Designing a nanobody against an archaeal NYN domain-containing protein

The target is an NYN domain-containing protein from unclassified archaea.

Target sequence: MIKNIIFDGNGIIYKHTIDGDGHKKRTLKKRGVRKKLKELKNYYSLYILTDGVAKIETKIRALKRMRVYKYFKKIIATYQLRMSKKKNYKVFIKAMEIWEINAKNTVFIGHDKREIKNAKKSGLTTIQTHDITKLTEL

Starting nanobody, numbered sequentially along the chain: QVKLEESGGGLVQAGGSLRLSCAASGSISSINLIGWFRQAPGKEREFVADILLSTGTGYYADSVKGRFTIYRDNYKNTVYLQMNSLKPEDTAVYYCNALNILKNKDYWGQGTQVTVSS

The two are predicted to dock like this:
């Protein structure tokens, strides 16, 4: 029985956009993401494991502005773990140990095939998708 | 406030062994990871190994895997790096690092020199 969901950040929860002043900012990946996260939180503990160079504080501020931060139990940026999802499957194991969750009841949802392969190697159930709003119950 | 004190560095011949120690003191209950970075002259500081304090699981850079072992004393706030089969390219200043993930806060020791002669 799945109890936990680990999401990729960029390409799953949010995307990068350029505002009218040319500044880069994060916006929700698509309409319906917030509603889907609200639904999923009723049944699962939700987590984000995200790559990228931006500091975790910046990612958290963006998630708060998008009004989705409250749905996530914990968030880790992979630079904090000295690993990346594409290069080292053990980043998933390290994150799960810090969060005190078990791969047997946890799913990783991402879009990148290399990350999906590494998540599977770490013992996670995986869903490869570009659109979480179409997910049925796990 | 976390204070880290490294010890155990020195000069050793290639193929030899050293054990580094990092004694942690202060507000350590919130620290998730303690580990080691190293910096050779003219190079950037690079990750060597760390240990997750809650489980005792060690993680290693590829360049040291199989030769170095990180572990923790069960009763002390001390983390050890056992370095075996040392090579001249392991020569560096080794820094202890402690990380509080929730607060995104690193703490650093002053470093200990390891020199491996050929």
């Amino acid at each position: 029985m799945i109890k936990n969901i680990i999401f990729d950040g960029n390409g799953i929860i949010y995307k990068h956009t350029i505002d009218g002043d040319g500044h880069k900012k994060r916006t929700l990946k698509k309409r319906g993401v917030r509603k889907k996260l609200k639904e999923l939180k009723n049944y699962y503990s939700l987590y984000i494991l995200t790559d990228g160079v931006a500091k975790i504080e910046t990612k958290i501020r963006a998630l708060k502005r998008m009004r989705v931060y409250k749905y996530f139990k914990k968030i880790i940026a992979t630079y904090q773990l000295r690993m990346s999802k594409k290069k080292n499957y053990k980043v998933f194991i390290k994150a799960m140990e810090i969060w005190e969750i078990n791969a047997k009841n946890t799913v990783f949802i991402g879009h990148d095939k290399r990350e999906i392969k590494n998540a599977k190697k770490s013992g996670l159930t995986t869903i490869q998708t570009h659109d979480i709003t179409k997910l049925t119950e796990l | 406030q976390v204070k880290l004190e490294e010890s155990g560095g020195g000069l050793v011949q290639a193929g030899g062994s050293l054990r580094l120690s990092c004694a942690a003191s202060g507000s350590i209950s919130s620290i998730n990871l303690i580990g080691w970075f190293r910096q050779a002259p003219g190079k950037e500081r690079e990750f060597v190994a760390d240990i997750l304090l809650s489980t005792g699981t060690g993680y290693y850079a590829d360049s040291v895997k199989g030769r170095f072992t990180i572990y923790r004393d069960n009763y002390k706030n001390t983390v050890y790096l056992q370095m075996n089969s040392l090579k001249p390219e392991d020569t560096a200043v080794y820094y202890c690092n402690a990380l509080n993930i929730l607060k995104n806060k690193d703490y650093w020791g002053q470093g200990t020199q390891v020199t491996v002669s050929s």

Both the structures and the binding outcomes come from computed models of the complex, not from measurement.

1. The combination p.Leu33Ile (CDR1), p.Asp50Glu (CDR2), p.Ile101Pro and p.Asp106Glu (both CDR3), compared with the starting design, is predicted to reduce affinity sharply. Originally, Leu33 and Asp50 engage target Lys94, Asp106 pairs with target Arg82, and the Ile101 backbone hydrogen-bonds to target Gln80. Proline may distort that backbone, but the variant has no reliable pose to check. The starting design remains the current lead.

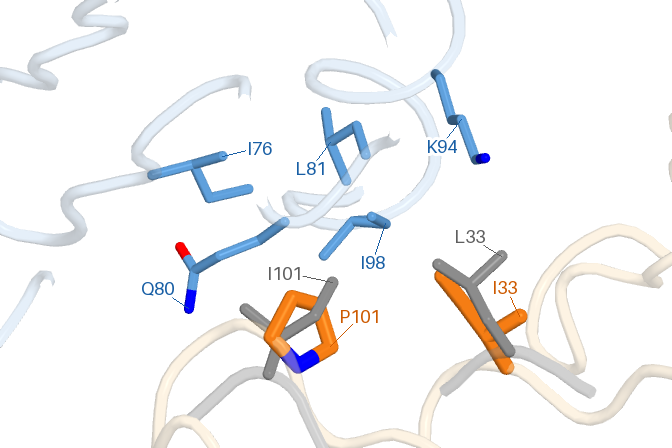
Swaps p.Ile101Pro and p.Leu33Ile near target Gln80, Lys94 and Ile98, with old side chains gray, new ones orange and target residues blue. Throughout, dashed lines are the polar contacts of just the one model drawn; only those that persist from model to model count as bonds in the text.

2. With p.Ile101Val, predicted binding comes out stronger than for the current lead. Valine keeps the backbone bond to target Gln80 and the contact with Ile98, and adds packing against Ile76, Gln80 and Leu81. The smaller side chain seems to fit this largely hydrophobic patch better, although binder Asp106 loses its salt bridge. This variant becomes the current lead.

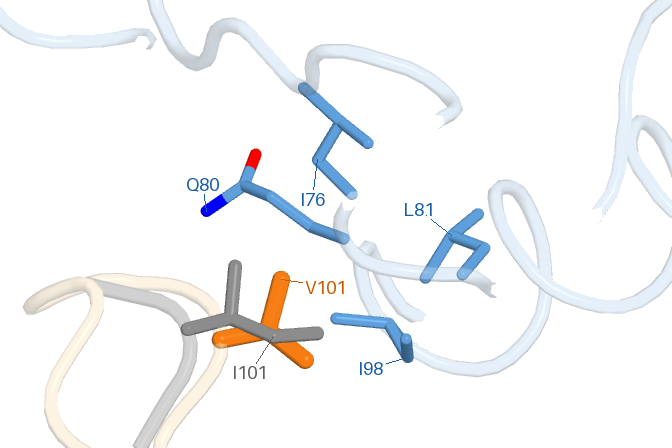
Swap p.Ile101Val with target Ile76, Gln80, Leu81 and Ile98.

3. All told, the p.Leu52Met variant is expected to bind more weakly. In CDR2, leucine rests against target Glu97 and Ile98, whereas methionine touches Lys94 and Ile98. Losing the Glu97 contact may be the cost in this setting, and leucine stays.

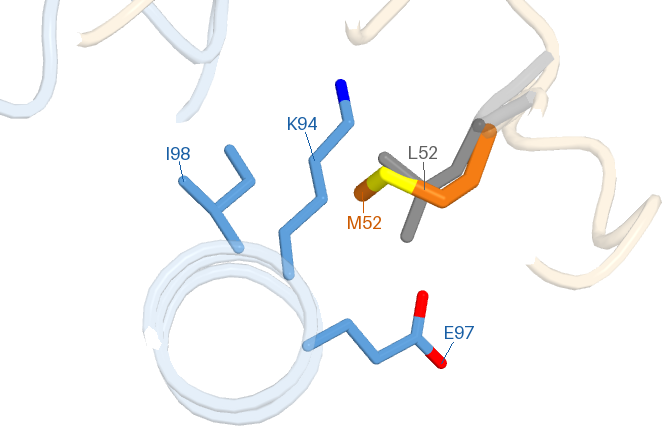
Swap p.Leu52Met with target Lys94, Glu97 and Ile98.

4. The set p.Asp50Glu, p.Thr55Ile (CDR2) and p.Leu102Arg (CDR3) is predicted to lower affinity greatly and is dropped. In the current lead, Asp50 forms salt bridges with target Arg82 and Lys94, Thr55 grazes Glu97, and Leu102 lies against Lys74 and Ile98. Arginine could repel target Lys74, but no dependable pose emerges and no swap is isolated.

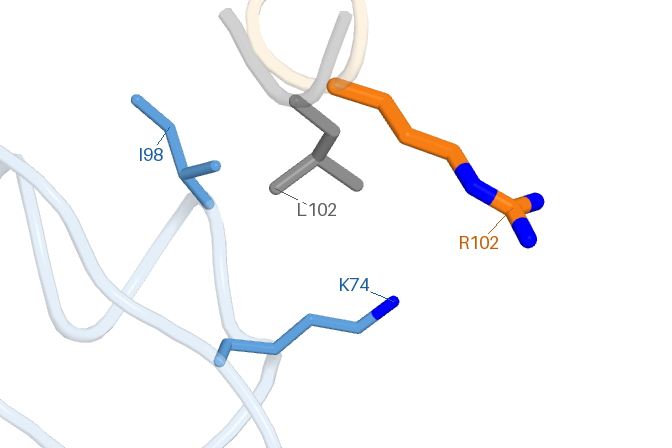
Swap p.Leu102Arg, overlaid on the earlier design's pose, with target Lys74 and Ile98.

5. With p.Asn32Ser (CDR1), p.Leu33Val and p.Leu102Phe, modeled binding comes out far weaker. Shortening the CDR1 residues could withdraw them from target Ile98 and Lys94, while phenylalanine adds bulk beside Lys74. The variant cannot be placed with confidence, so the cause stays open and the current lead stands.

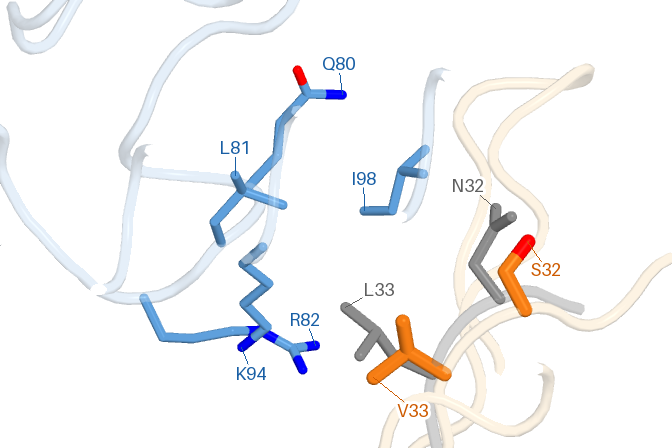
Swaps p.Leu33Val and p.Asn32Ser, overlaid on the earlier design's pose, with target Arg82, Lys94 and Ile98.

6. Overall, the variant with p.Asn32Gln, p.Thr55Ser and p.Asn104Asp (CDR3) is expected to bind more strongly. The longer Gln32 packs against target Ile98, which asparagine only brushed, and Ser55 gains a hydrogen bond to target Glu97. Asp104 trades a hydrogen bond with target Glu57 for one with Tyr79, still holding Ile56 and Gln80. Any of these could contribute, and all are carried into the current lead.

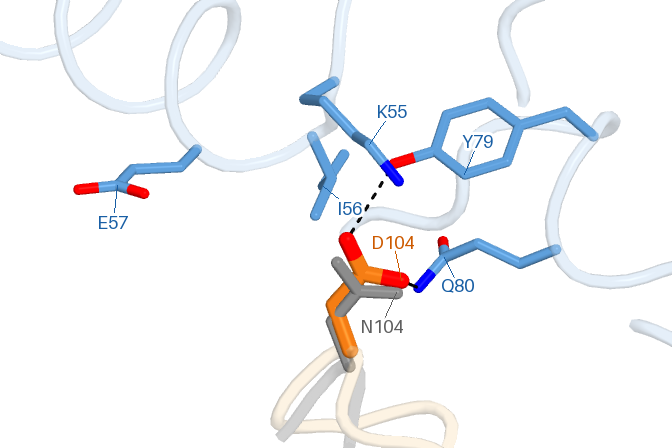
Swap p.Asn104Asp with target Ile56, Glu57, Tyr79 and Gln80.

7. The swap p.Asp104Arg, compared with the current lead, is predicted to reduce affinity steeply. Arginine forms a salt bridge with target Glu57 and packs against Ile56 and Ile60, but gives up the hydrogen bonds to Tyr79 and Gln80. A short polar group that holds Gln80 appears to matter more than the new charge pair. Aspartate stays.

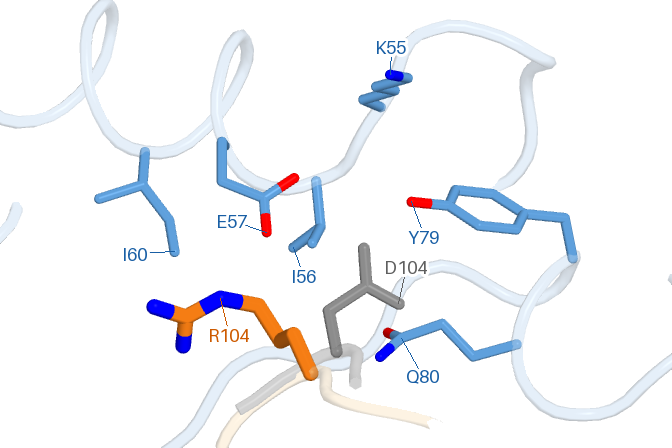
Swap p.Asp104Arg with target Ile56, Glu57, Ile60, Tyr79 and Gln80.

8. With p.Asp106Glu, predicted binding comes out about equal to the current lead. Aspartate hardly reaches target Arg82, while the longer glutamate forms a salt bridge with it. The costs of shedding water and fixing a flexible side chain may cancel the gain. The swap is not kept.

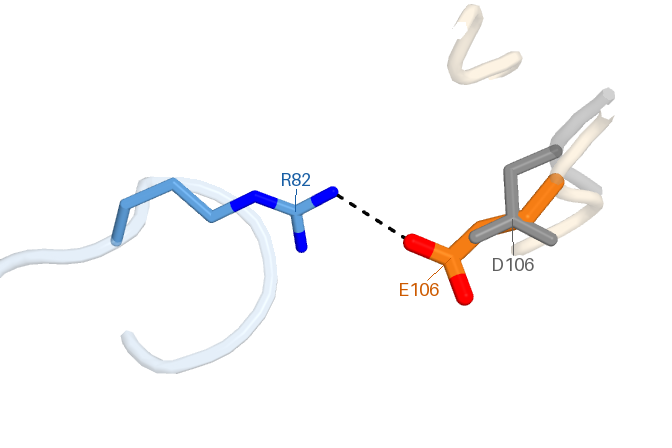
Swap p.Asp106Glu with target Arg82.

9. Taken together, p.Leu33Pro, p.Leu52Phe, p.Tyr59Phe (CDR2) and p.Leu99Lys (CDR3) are expected to weaken binding greatly. Pro33 loses target Lys94, Phe52 keeps leucine's partners, and Phe59 exchanges target Met83 for Ile93. Lys99 brings positive charge near target Arg82, which loses its contacts with binder Phe47 and Asn97. Repulsion and lost packing are both plausible causes, and the current lead is unchanged.

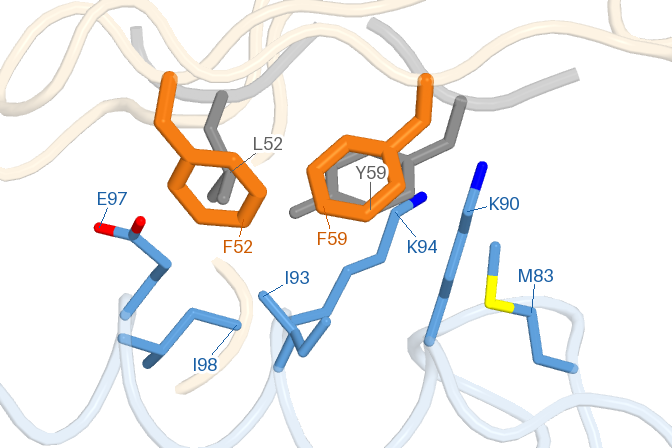
Swaps p.Tyr59Phe and p.Leu52Phe with target Met83, Lys90, Ile93, Lys94, Glu97 and Ile98.

10. The set p.Gln32Ser, p.Ser55His, p.Asn97Ser (CDR3) and p.Asp106Glu is predicted to cut affinity sharply and is set aside. Ser32 no longer holds target Ile98, and the bulkier His55 loses the hydrogen bond to target Glu97. Ser97 and Glu106 both engage target Arg82, so the loss more likely arises around Glu97 and Ile98, where binder Val101 also loses its Ile98 contact.

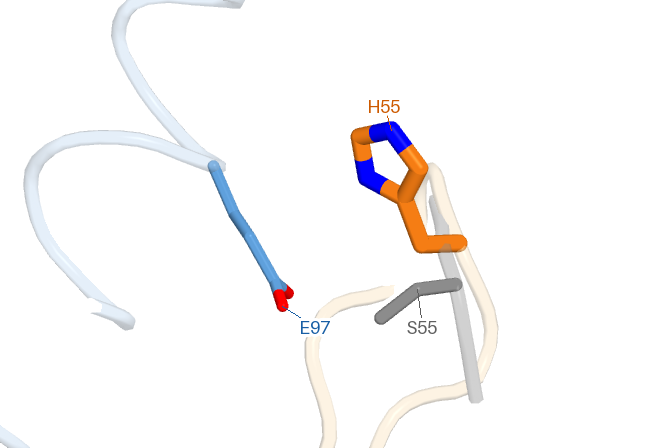
Swap p.Ser55His with target Glu97.

11. With p.Thr57Arg (CDR2), p.Leu99Glu and p.Leu102Tyr, computed binding comes out much weaker. The original residues graze target Glu97, pack against Gln80 and graze Lys74, respectively. The new charges look complementary to target Glu97 and Arg82, yet no credible pose results, and contacts cannot explain the loss. The current lead stands.

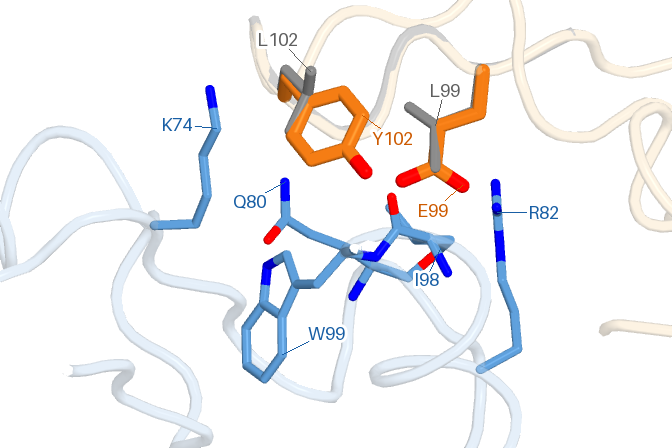
Swaps p.Leu102Tyr and p.Leu99Glu, overlaid on the earlier design's pose, with target Lys74, Gln80, Arg82 and Ile98.

12. All told, the variant with p.Gln32Asn, p.Leu99Arg and p.Asp104Asn is expected to bind far more weakly. Asn32 still touches target Ile98, and Asn104 bonds to target Glu57 in place of Tyr79. Arg99 hydrogen-bonds to the backbone of target Gln80 but sits near Arg82, which again loses its bond to binder Asn97. As with lysine, repulsion is a reasonable suspect. Nothing is kept.

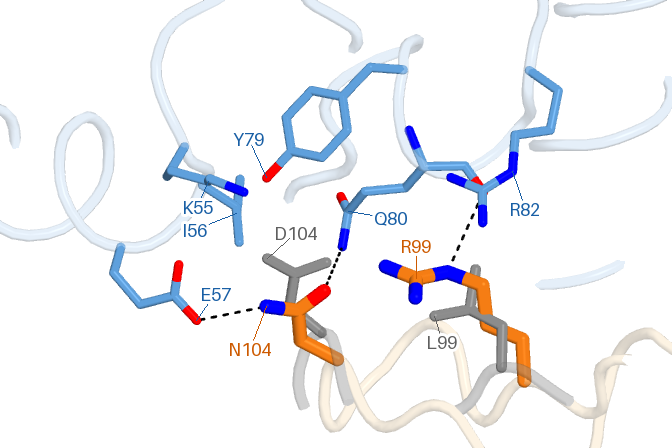
Swaps p.Asp104Asn and p.Leu99Arg with target Glu57, Tyr79, Gln80 and Arg82.

13. The combination p.Leu33Phe, p.Tyr59Arg, p.Leu99Tyr and p.Asp104Gln is predicted to reduce affinity greatly and is discarded. Arginine replaces a ring lying against target Met83, Lys90 and Lys94, so it could be repelled by the lysines. The other swaps add bulk near target Lys94 and Gln80. Without a trustworthy pose, these remain guesses.

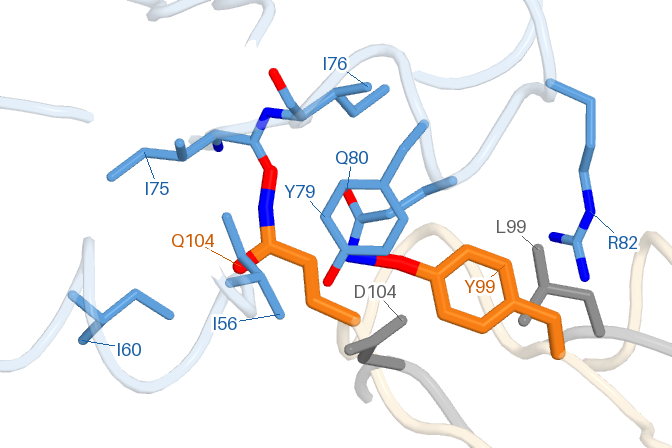
Swaps p.Asp104Gln and p.Leu99Tyr with target Ile56, Tyr79, Gln80 and Arg82.

14. With p.Ser55Glu, predicted binding comes out far weaker than for the current lead. Serine hydrogen-bonds to target Glu97, whereas glutamate would set a larger, like-charged group beside it. The variant has no reliable pose, but this lone swap suggests that the site prefers a small neutral donor. Serine stays.

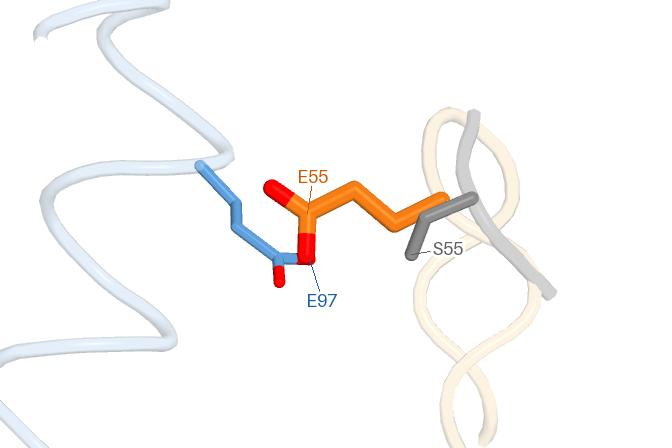
Swap p.Ser55Glu, overlaid on the earlier design's pose, with target Glu97.

15. Overall, the variant with p.Tyr59Leu, p.Leu99Ile and p.Leu102Phe is expected to bind much more weakly. Leu59 keeps target Met83 and Lys94 but misses Lys90, and Ile99 only skims target Gln80 and Arg82. Phe102 packs against target Lys74 and Ile98, while binder Val101 loses Ile98. The lost packing seems to outweigh the gain, and the current lead holds.

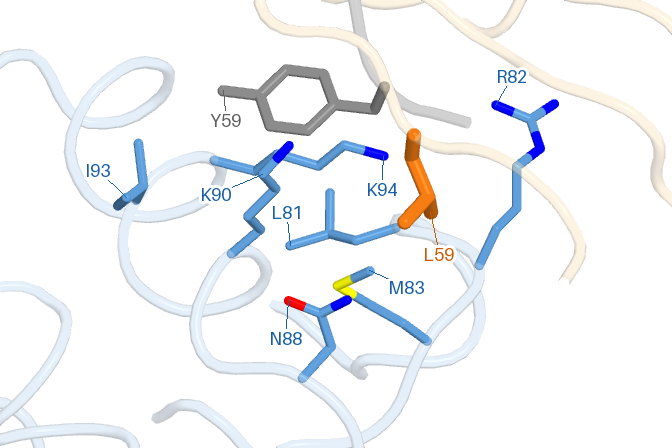
Swap p.Tyr59Leu with target Met83, Lys90 and Lys94.

16. The set p.Leu33Gly, p.Thr57Asn, p.Leu102Arg and p.Asp104Glu is predicted to reduce affinity. Asn57 gains a hydrogen bond to target Glu57's counterpart on the other side of the site, Glu97, but Gly33 loses target Lys94. Arg102 approaches target Lys74, and Glu104 leaves target Tyr79 and Gln80 for Lys55, close to Glu57. These like-charge encounters probably add to the cost of the lost contacts. The swaps are dropped.

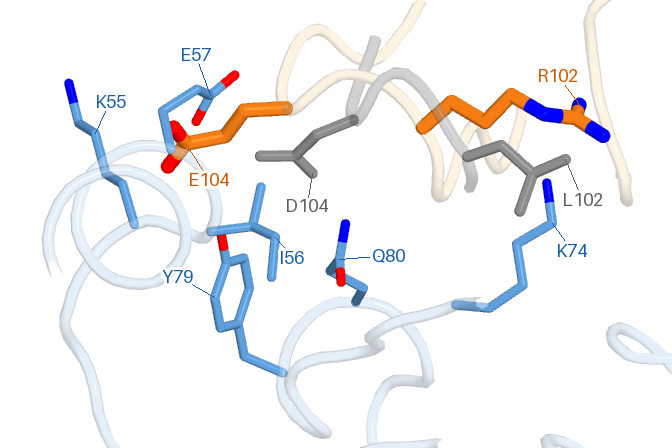
Swaps p.Asp104Glu and p.Leu102Arg with target Lys55, Glu57, Lys74 and Gln80.

17. With p.Leu52Met, p.Leu99Gln, p.Asp104Asn and p.Asp106Glu, predicted binding comes out stronger than for the current lead. Gln99 replaces leucine's packing with a hydrogen bond to the backbone of target Gln80, without bringing positive charge near Arg82. Met52 now touches target Glu97 as well as Lys94 and Ile98, unlike in trial 3. Asn104 holds target Ile56 and Gln80 but releases Tyr79, Glu106 pairs with target Arg82, and binder Val101 loses its backbone bond. The gain cannot be assigned to one swap, and all are kept.

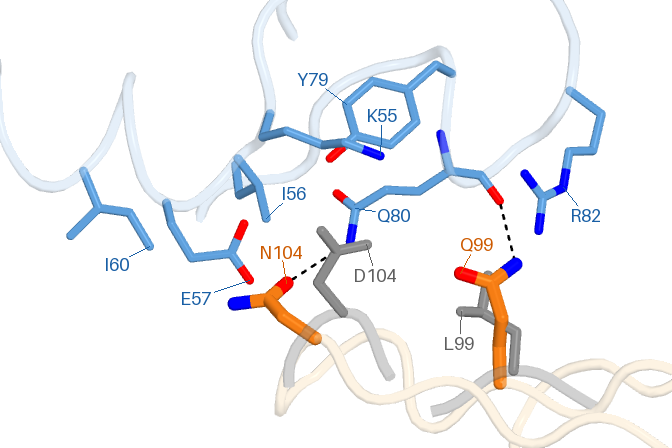
Swaps p.Asp104Asn and p.Leu99Gln with target Ile56, Tyr79, Gln80 and Arg82.

The trial 17 design is the best overall, with a confidently modeled interface and far stronger predicted binding than the start. It carries p.Asn32Gln, p.Leu52Met, p.Thr55Ser, p.Leu99Gln, p.Ile101Val and p.Asp106Glu, with Asn104 restored.

Final sequence: QVKLEESGGGLVQAGGSLRLSCAASGSISSIQLIGWFRQAPGKEREFVADIMLSSGTGYYADSVKGRFTIYRDNYKNTVYLQMNSLKPEDTAVYYCNAQNVLKNKEYWGQGTQVTVSS

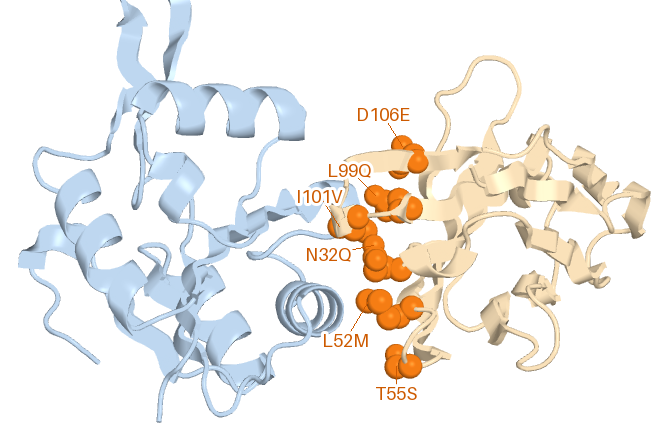
The final complex, with the target pale blue, the binder pale orange and side chains that differ from the start as orange spheres.

The predictions favor a binder that covers target Lys94, Glu97 and Ile98 with Gln32, Leu33 and leucine or methionine at 52, supported by acidic Asp50 and a small hydrogen-bond donor at 55. Binder Tyr59 spans target Met83, Lys90 and Lys94. Target Arg82 is met by framework Phe37 and Phe47 and by an acid at 106, where glutamate alone brings no clear gain.

In CDR3, the models favor compact Val101 against target Ile76 and Ile98, with Leu102 beside Lys74. Around target Gln80 they favor neutral glutamine or leucine at 99 and a short asparagine or aspartate at 104. The clearest things to avoid are glutamate at 55 and arginine at 104, each predicted to be very costly alone. Positive charge at 99 or 102 and replacement of Leu33 also look unfavorable, though that evidence comes only from combined swaps.